A small alanine on a helix sits at the heart of this binding site, with a nanobody gathered around both its methyl group and its backbone. It belongs to our target, a glutaredoxin family protein from Bacillales. All structures and binding effects here are computed rather than measured, and could be mistaken.

The target sequence: MEKKVVLWSSYTCQLCTDLKLFFEEHQITYENQDMKKDDSLRDIIEAKYGIRKAPVVEVGDDVVIGGGQWSEENWKQLKELLNLSEAVK

The starting nanobody: QVQLQESGGGLVQAGDSLRLSCAASGRISGISSMGWFRQAPGKEREFVAASNTSPVYRDSVKGRFTISRNNAKNTVYLQMNSLKPEDTAVYYCVAFVIDPSSDYSFIRMKDYWGQGTQVTVSS

Modelled complex:
């Protein structure tokens, strides 16, 4: 089974826009959960992860938590989960 | 694996109170938070409340519902006061569990669900 990708986002968040462009450029199917359009979604990620800020990316059961920032380490983690790490071959 | 056992549902009248309980058993050491979702017929499952670092509530139940947790018993409670017909639903307990295969590179979270308990609020 292919892993489900979920982006917990805000439409005013540039980091979230960068993530959407990344997913589209790499043809990654993802579900967008826009917490600015539906504030109740913030309650869900607070319940699960203890934070209320985008971005948060789930890949199957794995999660990369930006929480108001998105670092180079977050990119590295995400690319590894998506099998998009730097290819040697 | 985590098993969840719910109790406390029933048929009540508008304005009444109910208290739901959910006891966790099994590999409980990784439970990060516990809470409640609900689903009315023909609707999607929706978040109700959870006990994480602090309580989290959906707006429509704030002030009426109170979540509490007894960590020694691995049990979460939902006190539901001033019930309305719109609260009618099957209430599902959930536990969010950090998987022991997590490492400092990745956090892996699994969710476990109870079978549900029916709450019916008549007008």
């Amino acid at each position: 089974m292919e892993k489900k990708v979920v982006l917990w986002s805000s439409y005013t968040c540039q980091l979230c826009t960068d993530l959407k462009l990344f997913f589209e450029e790499h043809q990654i199917t993802y579900e967008n959960q826009d917490m600015k359009k539906d504030d109740s979604l913030r309650d869900i990620i607070e319940a699960k992860y203890g934070i209320r800020k985008a971005p948060v990316v789930e890949v199957g059961d794995d999660v990369v938590i930006g929480g108001g920032q998105w670092s180079e380490e977050n990119w590295k983690q995400l690319k590894e989960l998506l099998n998009l790490s730097e290819a040697v071959k | 694996q985590v098993q969840l056992q719910e109790s406390g549902g029933g048929l009540v009248q508008a304005g009444d109170s109910l208290r739901l309980s959910c006891a966790a058993s099994g590999r409980i050491s990784g439970i990060s938070s516990m809470g409640w979702f609900r689903q009315a017929p023909g609707k999607e499952r929706e978040f109700v409340a959870a006990s994480n670092t602090s309580p989290v509530y959906r707006d429509s139940v704030k002030g009426r519902f109170t979540i509490s947790r007894n960590n020694a018993k691995n049990t979460v409670y939902l006190q539901m006061n001033s019930l309305k017909p719109e609260d009618t639903a099957v209430y599902y307990c959930v536990a969010f569990v950090i998987d022991p295969s997590s490492d400092y590179s990745f956090i892996r979270m699994k969710d476990y669900w109870g079978q549900g308990t029916q709450v019916t609020v008549s007008s």

Numbering runs sequentially along each chain, without an antibody scheme. That alanine is the target's Ala47, and the nanobody's CDR1 and CDR2 loops, framework Phe47 and CDR3 Phe96 converge on its helix. Further along, CDR3 forms backbone hydrogen bonds with target Asp61 and Val63 and reaches a second helix bearing Gln77, Glu80 and Leu81. Each variant builds on the best design so far.

If the starting binder acquires A50Y+S54Y+M109Y, which way does binding move? Sharply downward, most likely. Beforehand, binder Ala50 rests against target Ala47, binder Met109 lies against target Tyr49, and binder Ser54 has no stable partner. With the tyrosines in place, the nanobody cannot be positioned reliably. A large ring may not fit where a methyl group meets the helix, but the mutations cannot be judged separately. None is kept.

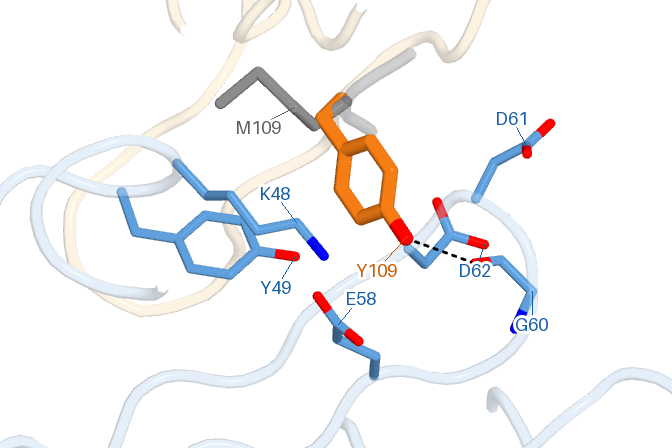
M109Y near target Lys48, Tyr49 and Asp61, with the old side chain in gray, the new one in orange and target residues in blue. The close-ups each come from a single predicted structure, whose polar contacts are dashed; the description keeps to bonds found in a majority of the models.

In which direction does Y57E+F96R+F106L push binding? Far downward, by prediction, so the starting design stays. Binder Phe96 normally covers target Ala47 and Lys48, binder Phe106 leans on the second helix, and binder Tyr57 grazes target Asp43. The variant has no trustworthy bound structure to inspect. Removing all these rings while introducing charges plausibly costs too much nonpolar packing.

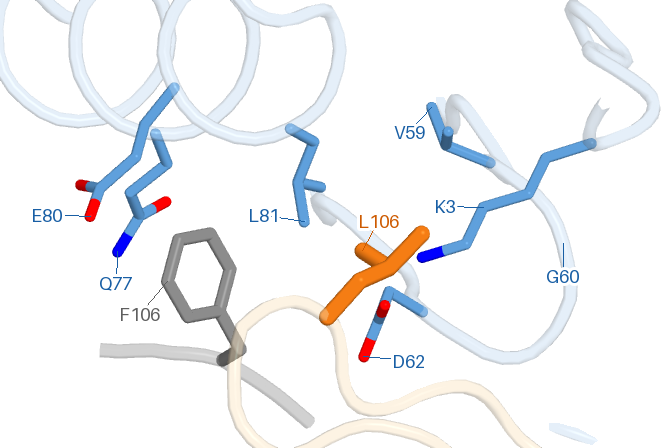
F106L, overlaid on the earlier design's pose, near target Asp62, Gln77, Glu80 and Leu81.

Does D99S make the binder stickier? Yes, it is predicted to be stickier. Neither aspartate nor serine at this CDR3 position holds a lasting contact, but the neighboring Ile98 now settles against target Tyr49. Dropping a negative charge may help near an acidic target surface, or it may let the loop sit differently. D99S carries forward.

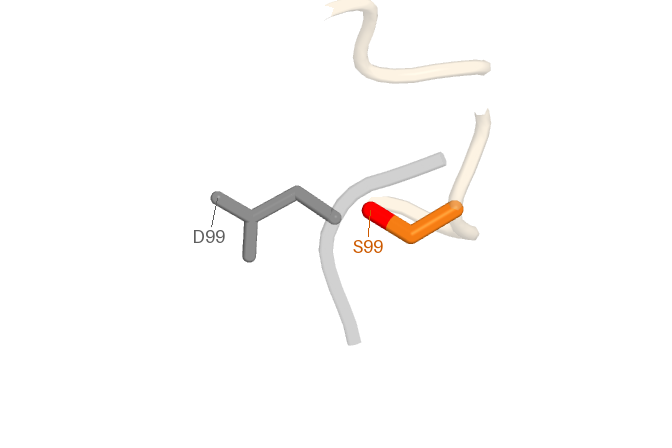
D99S in the binder, with no target residue near enough to draw.

What does S32F+V56I+Y104P do to the interaction? It tightens it, according to the prediction. In CDR1, Ser32 only brushes target Lys48, whereas Phe32 spreads across target Lys48, Tyr49 and Gly50. In CDR2, Ile56 keeps valine's contacts with target Asp43 and Glu46 and also reaches Ala47.

Binder position 104 has no steady partner either way. Elsewhere, binder Arg108 closes in on target Asp62, and binder Ile98 leaves target Tyr49. Broader nonpolar coverage is a reasonable explanation, though the credit belongs to the set, and all three mutations join the best design so far.

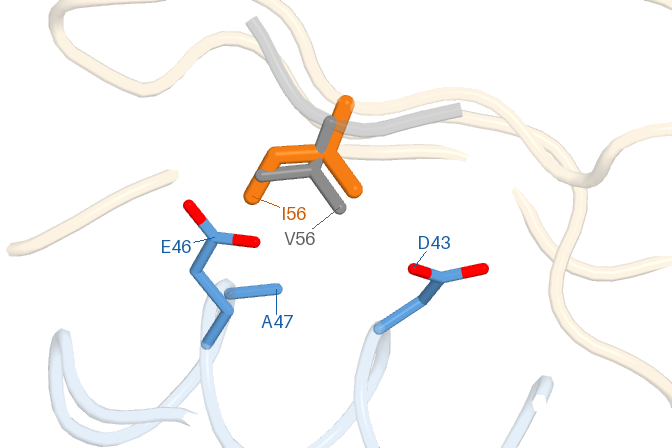
V56I beside target Asp43, Glu46 and Ala47.

Does R58K+F106K+K110Y reduce how well the binder holds on? Yes, the predicted hold is reduced, and the variant is dropped. Binder Phe106 lies against target Gln77, Glu80 and Leu81, but lysine there only skims Leu81. Binder Tyr110 cannot keep lysine's salt bridge to target Asp61, while binder position 58 stays at the fringe of target Asp43. Lost packing, lost charge pairing or both could be responsible.

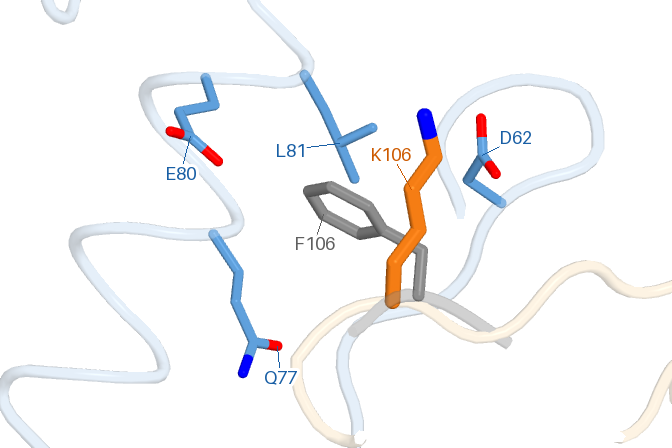
F106K with target Asp62, Gln77, Glu80 and Leu81.

Suppose the best design so far acquires D103R: where does binding go? Probably nowhere, as the prediction stays about flat. Binder Asp103 sits close to target Glu80, another negative charge, so reversing it looks attractive. Yet the arginine makes only glancing contact with target Glu80 and Leu81 and forms no salt bridge, which may be why little changes. The variant is not adopted.

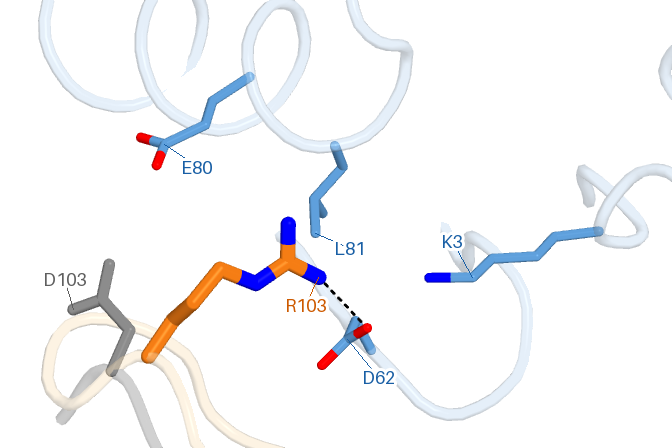
D103R with target Lys3, Asp62, Glu80 and Leu81.

Which way does F32I+F96D+F106M push binding? Steeply downward, in the prediction, and the mutations are discarded. These binder phenylalanines cover the target from Ala47 to Gly50 and along the second helix, and without them no dependable complex emerges. Aspartate at 96 is a suspect, since burying a charge is costly, but nothing here isolates it.

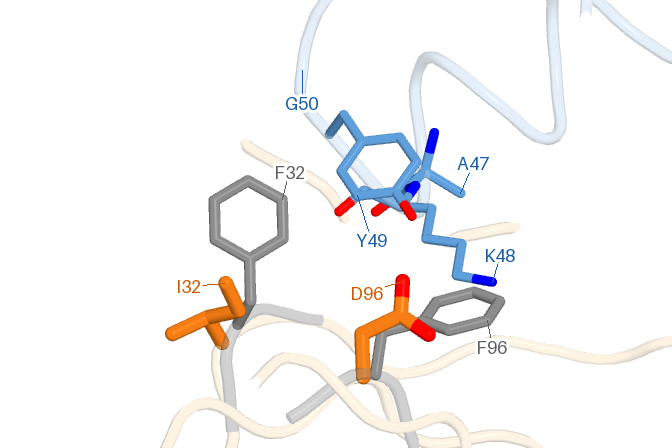
F32I+F96D, overlaid on the earlier design's pose, with target Ala47, Lys48, Tyr49 and Gly50.

Is the binder stickier with S33V+F96P+D103L? No, it is expected to be far less sticky, and its placement becomes uncertain. Before the change, binder Ser33 hydrogen bonds to the backbone of target Ala47, which binder Phe96 also touches. Valine has no hydroxyl, and proline removes the aromatic ring while constraining the backbone. Those costs may swamp any relief from removing the binder's Asp103 near target Glu80. Nothing carries forward.

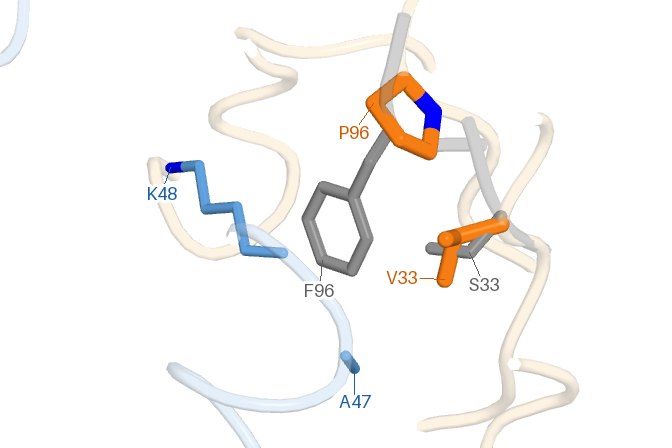
F96P+S33V, overlaid on the earlier design's pose, with target Ala47 and Lys48.

What does F106V do to the interaction? Nothing notable: the modelled interaction holds. The smaller valine gives up target Glu80 and Leu81, keeps Gln77 and picks up Asp62. Nearby, binder Arg108 loses its salt bridge to target Asp61 and comes close to the target's positive Lys3. A ring at 106 appears dispensable, but with no gain, the best design so far is unchanged.

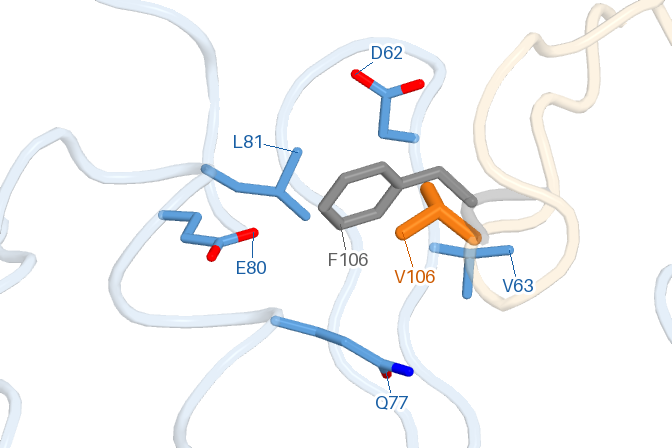
F106V among target Asp62, Val63, Gln77, Glu80 and Leu81.

Does N52A+S54N+I107L weaken the binder's hold? No, the computed hold is essentially unaffected. Binder Ala52 loses asparagine's hydrogen bonds to the backbone of target Glu46 and Ala47, though binder Phe32 gains contact with Ala47 and may compensate. Binder position 54 remains unengaged. Binder Leu107, like isoleucine, touches target Val63 and keeps the backbone hydrogen bond to it. The set is tolerated but not kept.

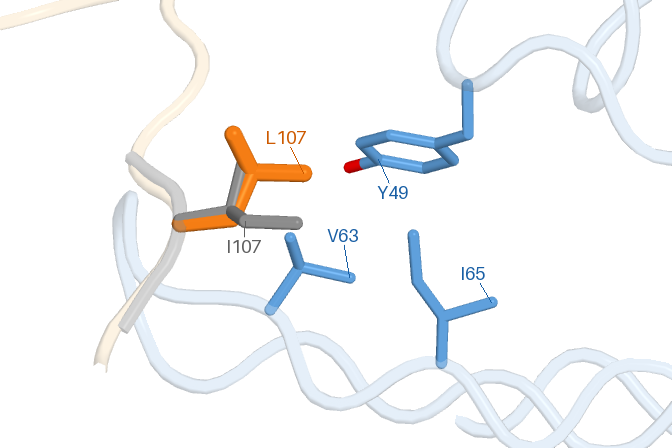
I107L with target Tyr49, Val63 and Ile65.

If the best design so far takes on F32L, which way does binding move? Downward, the prediction says. Leucine manages only a light touch on target Lys48, where phenylalanine spans Lys48, Tyr49 and Gly50. Binder Arg108 also loses its salt bridge to target Asp61. This single mutation suggests that being greasy is not enough here, and that the patch suits the reach and flat face of a phenyl ring. Phe32 stays.

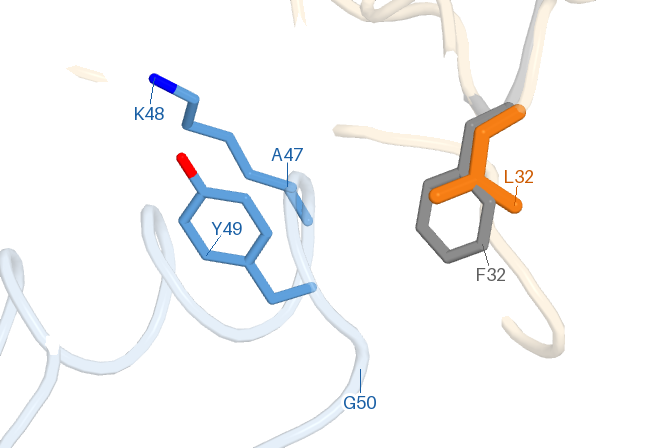
F32L beside target Ala47, Lys48, Tyr49 and Gly50.

In which direction does D103R+F106V+I107Y push binding? Upward, by prediction. Binder Arg103 replaces a like-charge encounter with a salt bridge to target Glu80 and also rests on Leu81. Binder Val106 again shifts to target Asp62 and Gln77. Binder Tyr107 preserves the backbone hydrogen bond with target Val63 while its side-chain contact moves from Val63 to Ile65, and binder Ile98 returns to target Tyr49.

D103R and F106V are each neutral alone, so the gain presumably comes from the tyrosine or from the combination. Perhaps shrinking residue 106 frees the second helix for the arginine. All three mutations carry forward.

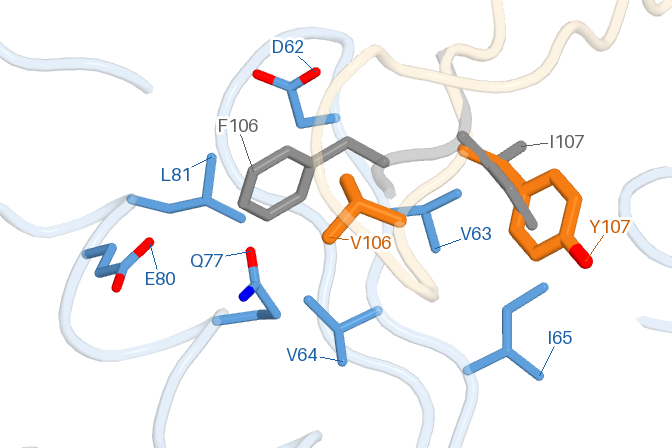
F106V+I107Y with target Asp62, Val63, Ile65 and Gln77 among the surrounding residues.

Does S54N make the binder any stickier? No, it is predicted to be about equally sticky. Neither serine nor asparagine at this CDR2 position finds a consistent partner on the target, so the swap probably has little to act on. Serine stays.

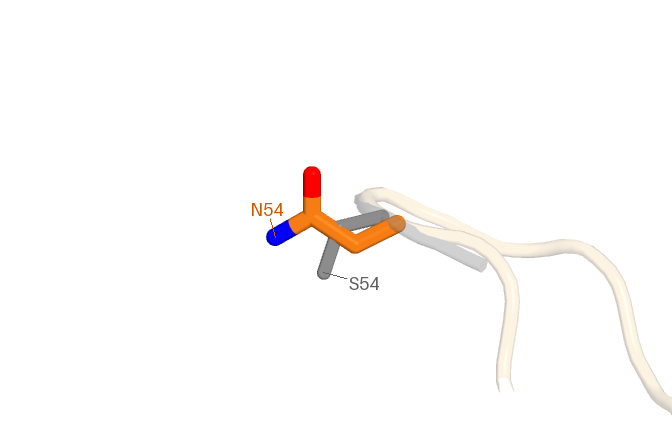
S54N in the binder, with no target residue close enough to show.

What does S33T+Y57S+F96Y do to the interaction? Little, as the predicted interaction holds, and the variant is set aside. Binder Thr33 retains the hydrogen bond to the backbone of target Ala47 and adds some packing there. Binder Tyr96 covers target Ala47 and Lys48 as phenylalanine does, and binder position 57 still only grazes target Asp43. Preserving the hydroxyl at 33 and the ring at 96 seems to preserve their roles.

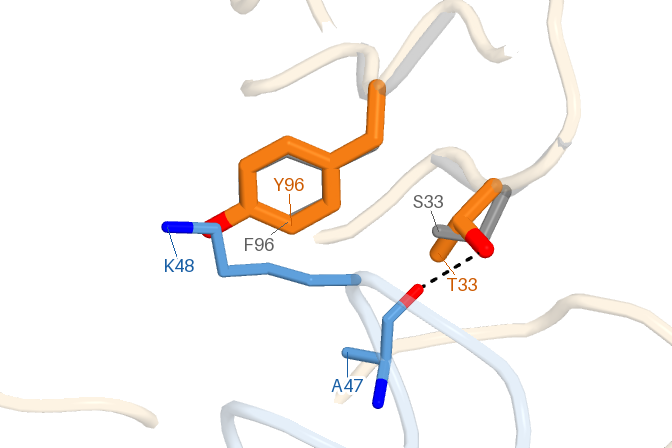
F96Y+S33T beside target Ala47 and Lys48.

Does F32W+P104T+S105I loosen the binder's grip? Yes, the expected grip is weaker. Binder Trp32 hydrogen bonds to the backbone of target Ala47 and Lys48 but loses phenylalanine's broad packing. Binder Thr104 drops proline's faint contacts, while binder Ile105 engages target Glu73, Asn74 and Gln77 more fully than serine does. Binder Arg103 also slips off target Leu81, and binder Arg108 loses its salt bridge to target Asp61. The losses apparently outweigh the gains, and none of these mutations is kept.

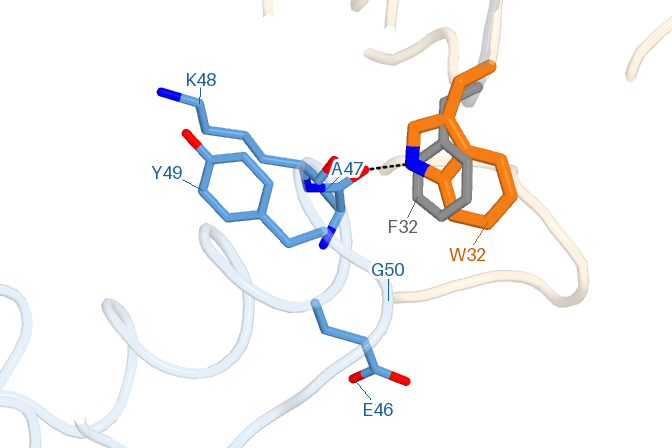
F32W with the target stretch from Glu46 to Gly50.

Were the best design so far to acquire I56V+Y57L+K110F, where would binding go? Probably nowhere, with the prediction about level, so the design stays as it is. Binder Val56 lets go of target Ala47, which the binder's framework Phe47 picks up, and binder position 57 remains marginal. Binder Phe110 still lies against target Asp61 but cannot form lysine's salt bridge. The contacts do not explain why that loss costs so little.

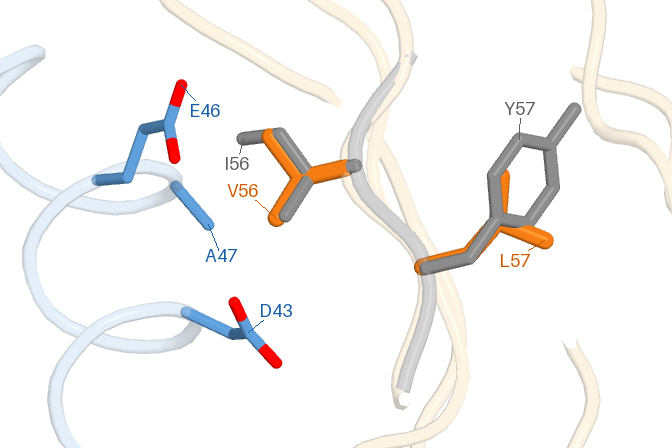
I56V+Y57L near target Asp43, Glu46 and Ala47.

The best design overall carries S32F+V56I+D99S+D103R+Y104P+F106V+I107Y. It is predicted to bind far better than the starting nanobody, and its interface is modelled with confidence.

Its sequence: QVQLQESGGGLVQAGDSLRLSCAASGRISGIFSMGWFRQAPGKEREFVAASNTSPIYRDSVKGRFTISRNNAKNTVYLQMNSLKPEDTAVYYCVAFVISPSSRPSVYRMKDYWGQGTQVTVSS

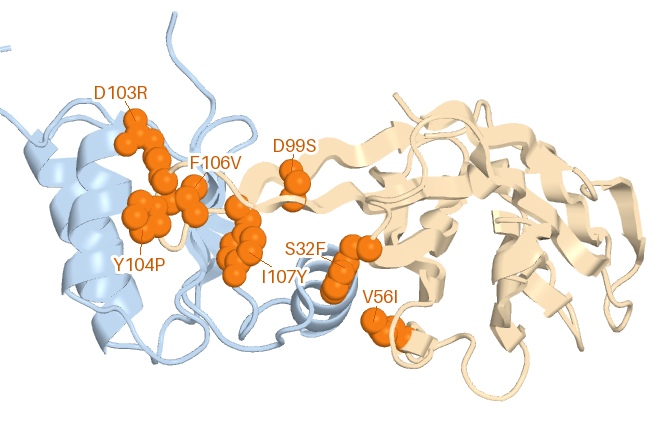
The final complex, with the target in pale blue, the binder in pale orange and side chains that differ from the start as orange spheres.

So what does this target want? Around its Ala47 to Gly50 stretch, the predictions favor aromatic cover: phenylalanine at binder position 32, and phenylalanine or tyrosine at 96. A small hydroxyl side chain at 33 bonds to the target backbone, while isoleucine or valine at 56, along with binder Phe37, Phe47, Ile98 and Met109, supplies the surrounding nonpolar contact.

Along target Asp61 to Ile65, the favored design pairs backbone with backbone through binder residues 107 and 109, and meets the aspartates with Arg108 and Lys110, although the lysine is replaceable in one setting. Binder Arg103, Val106 and Tyr107 are favored as a group, offering a positive charge to target Glu80, a compact side chain to Gln77 and a ring to Ile65. Serine is preferred over aspartate at binder position 99, while positions 54 and 57 offer little contact.

The predictions argue against leucine at 32. Less directly, because these appear only in combinations, they also discourage isoleucine or tryptophan at 32, a charge or proline at 96, lysine at 106 and bulky rings at 50 and 109.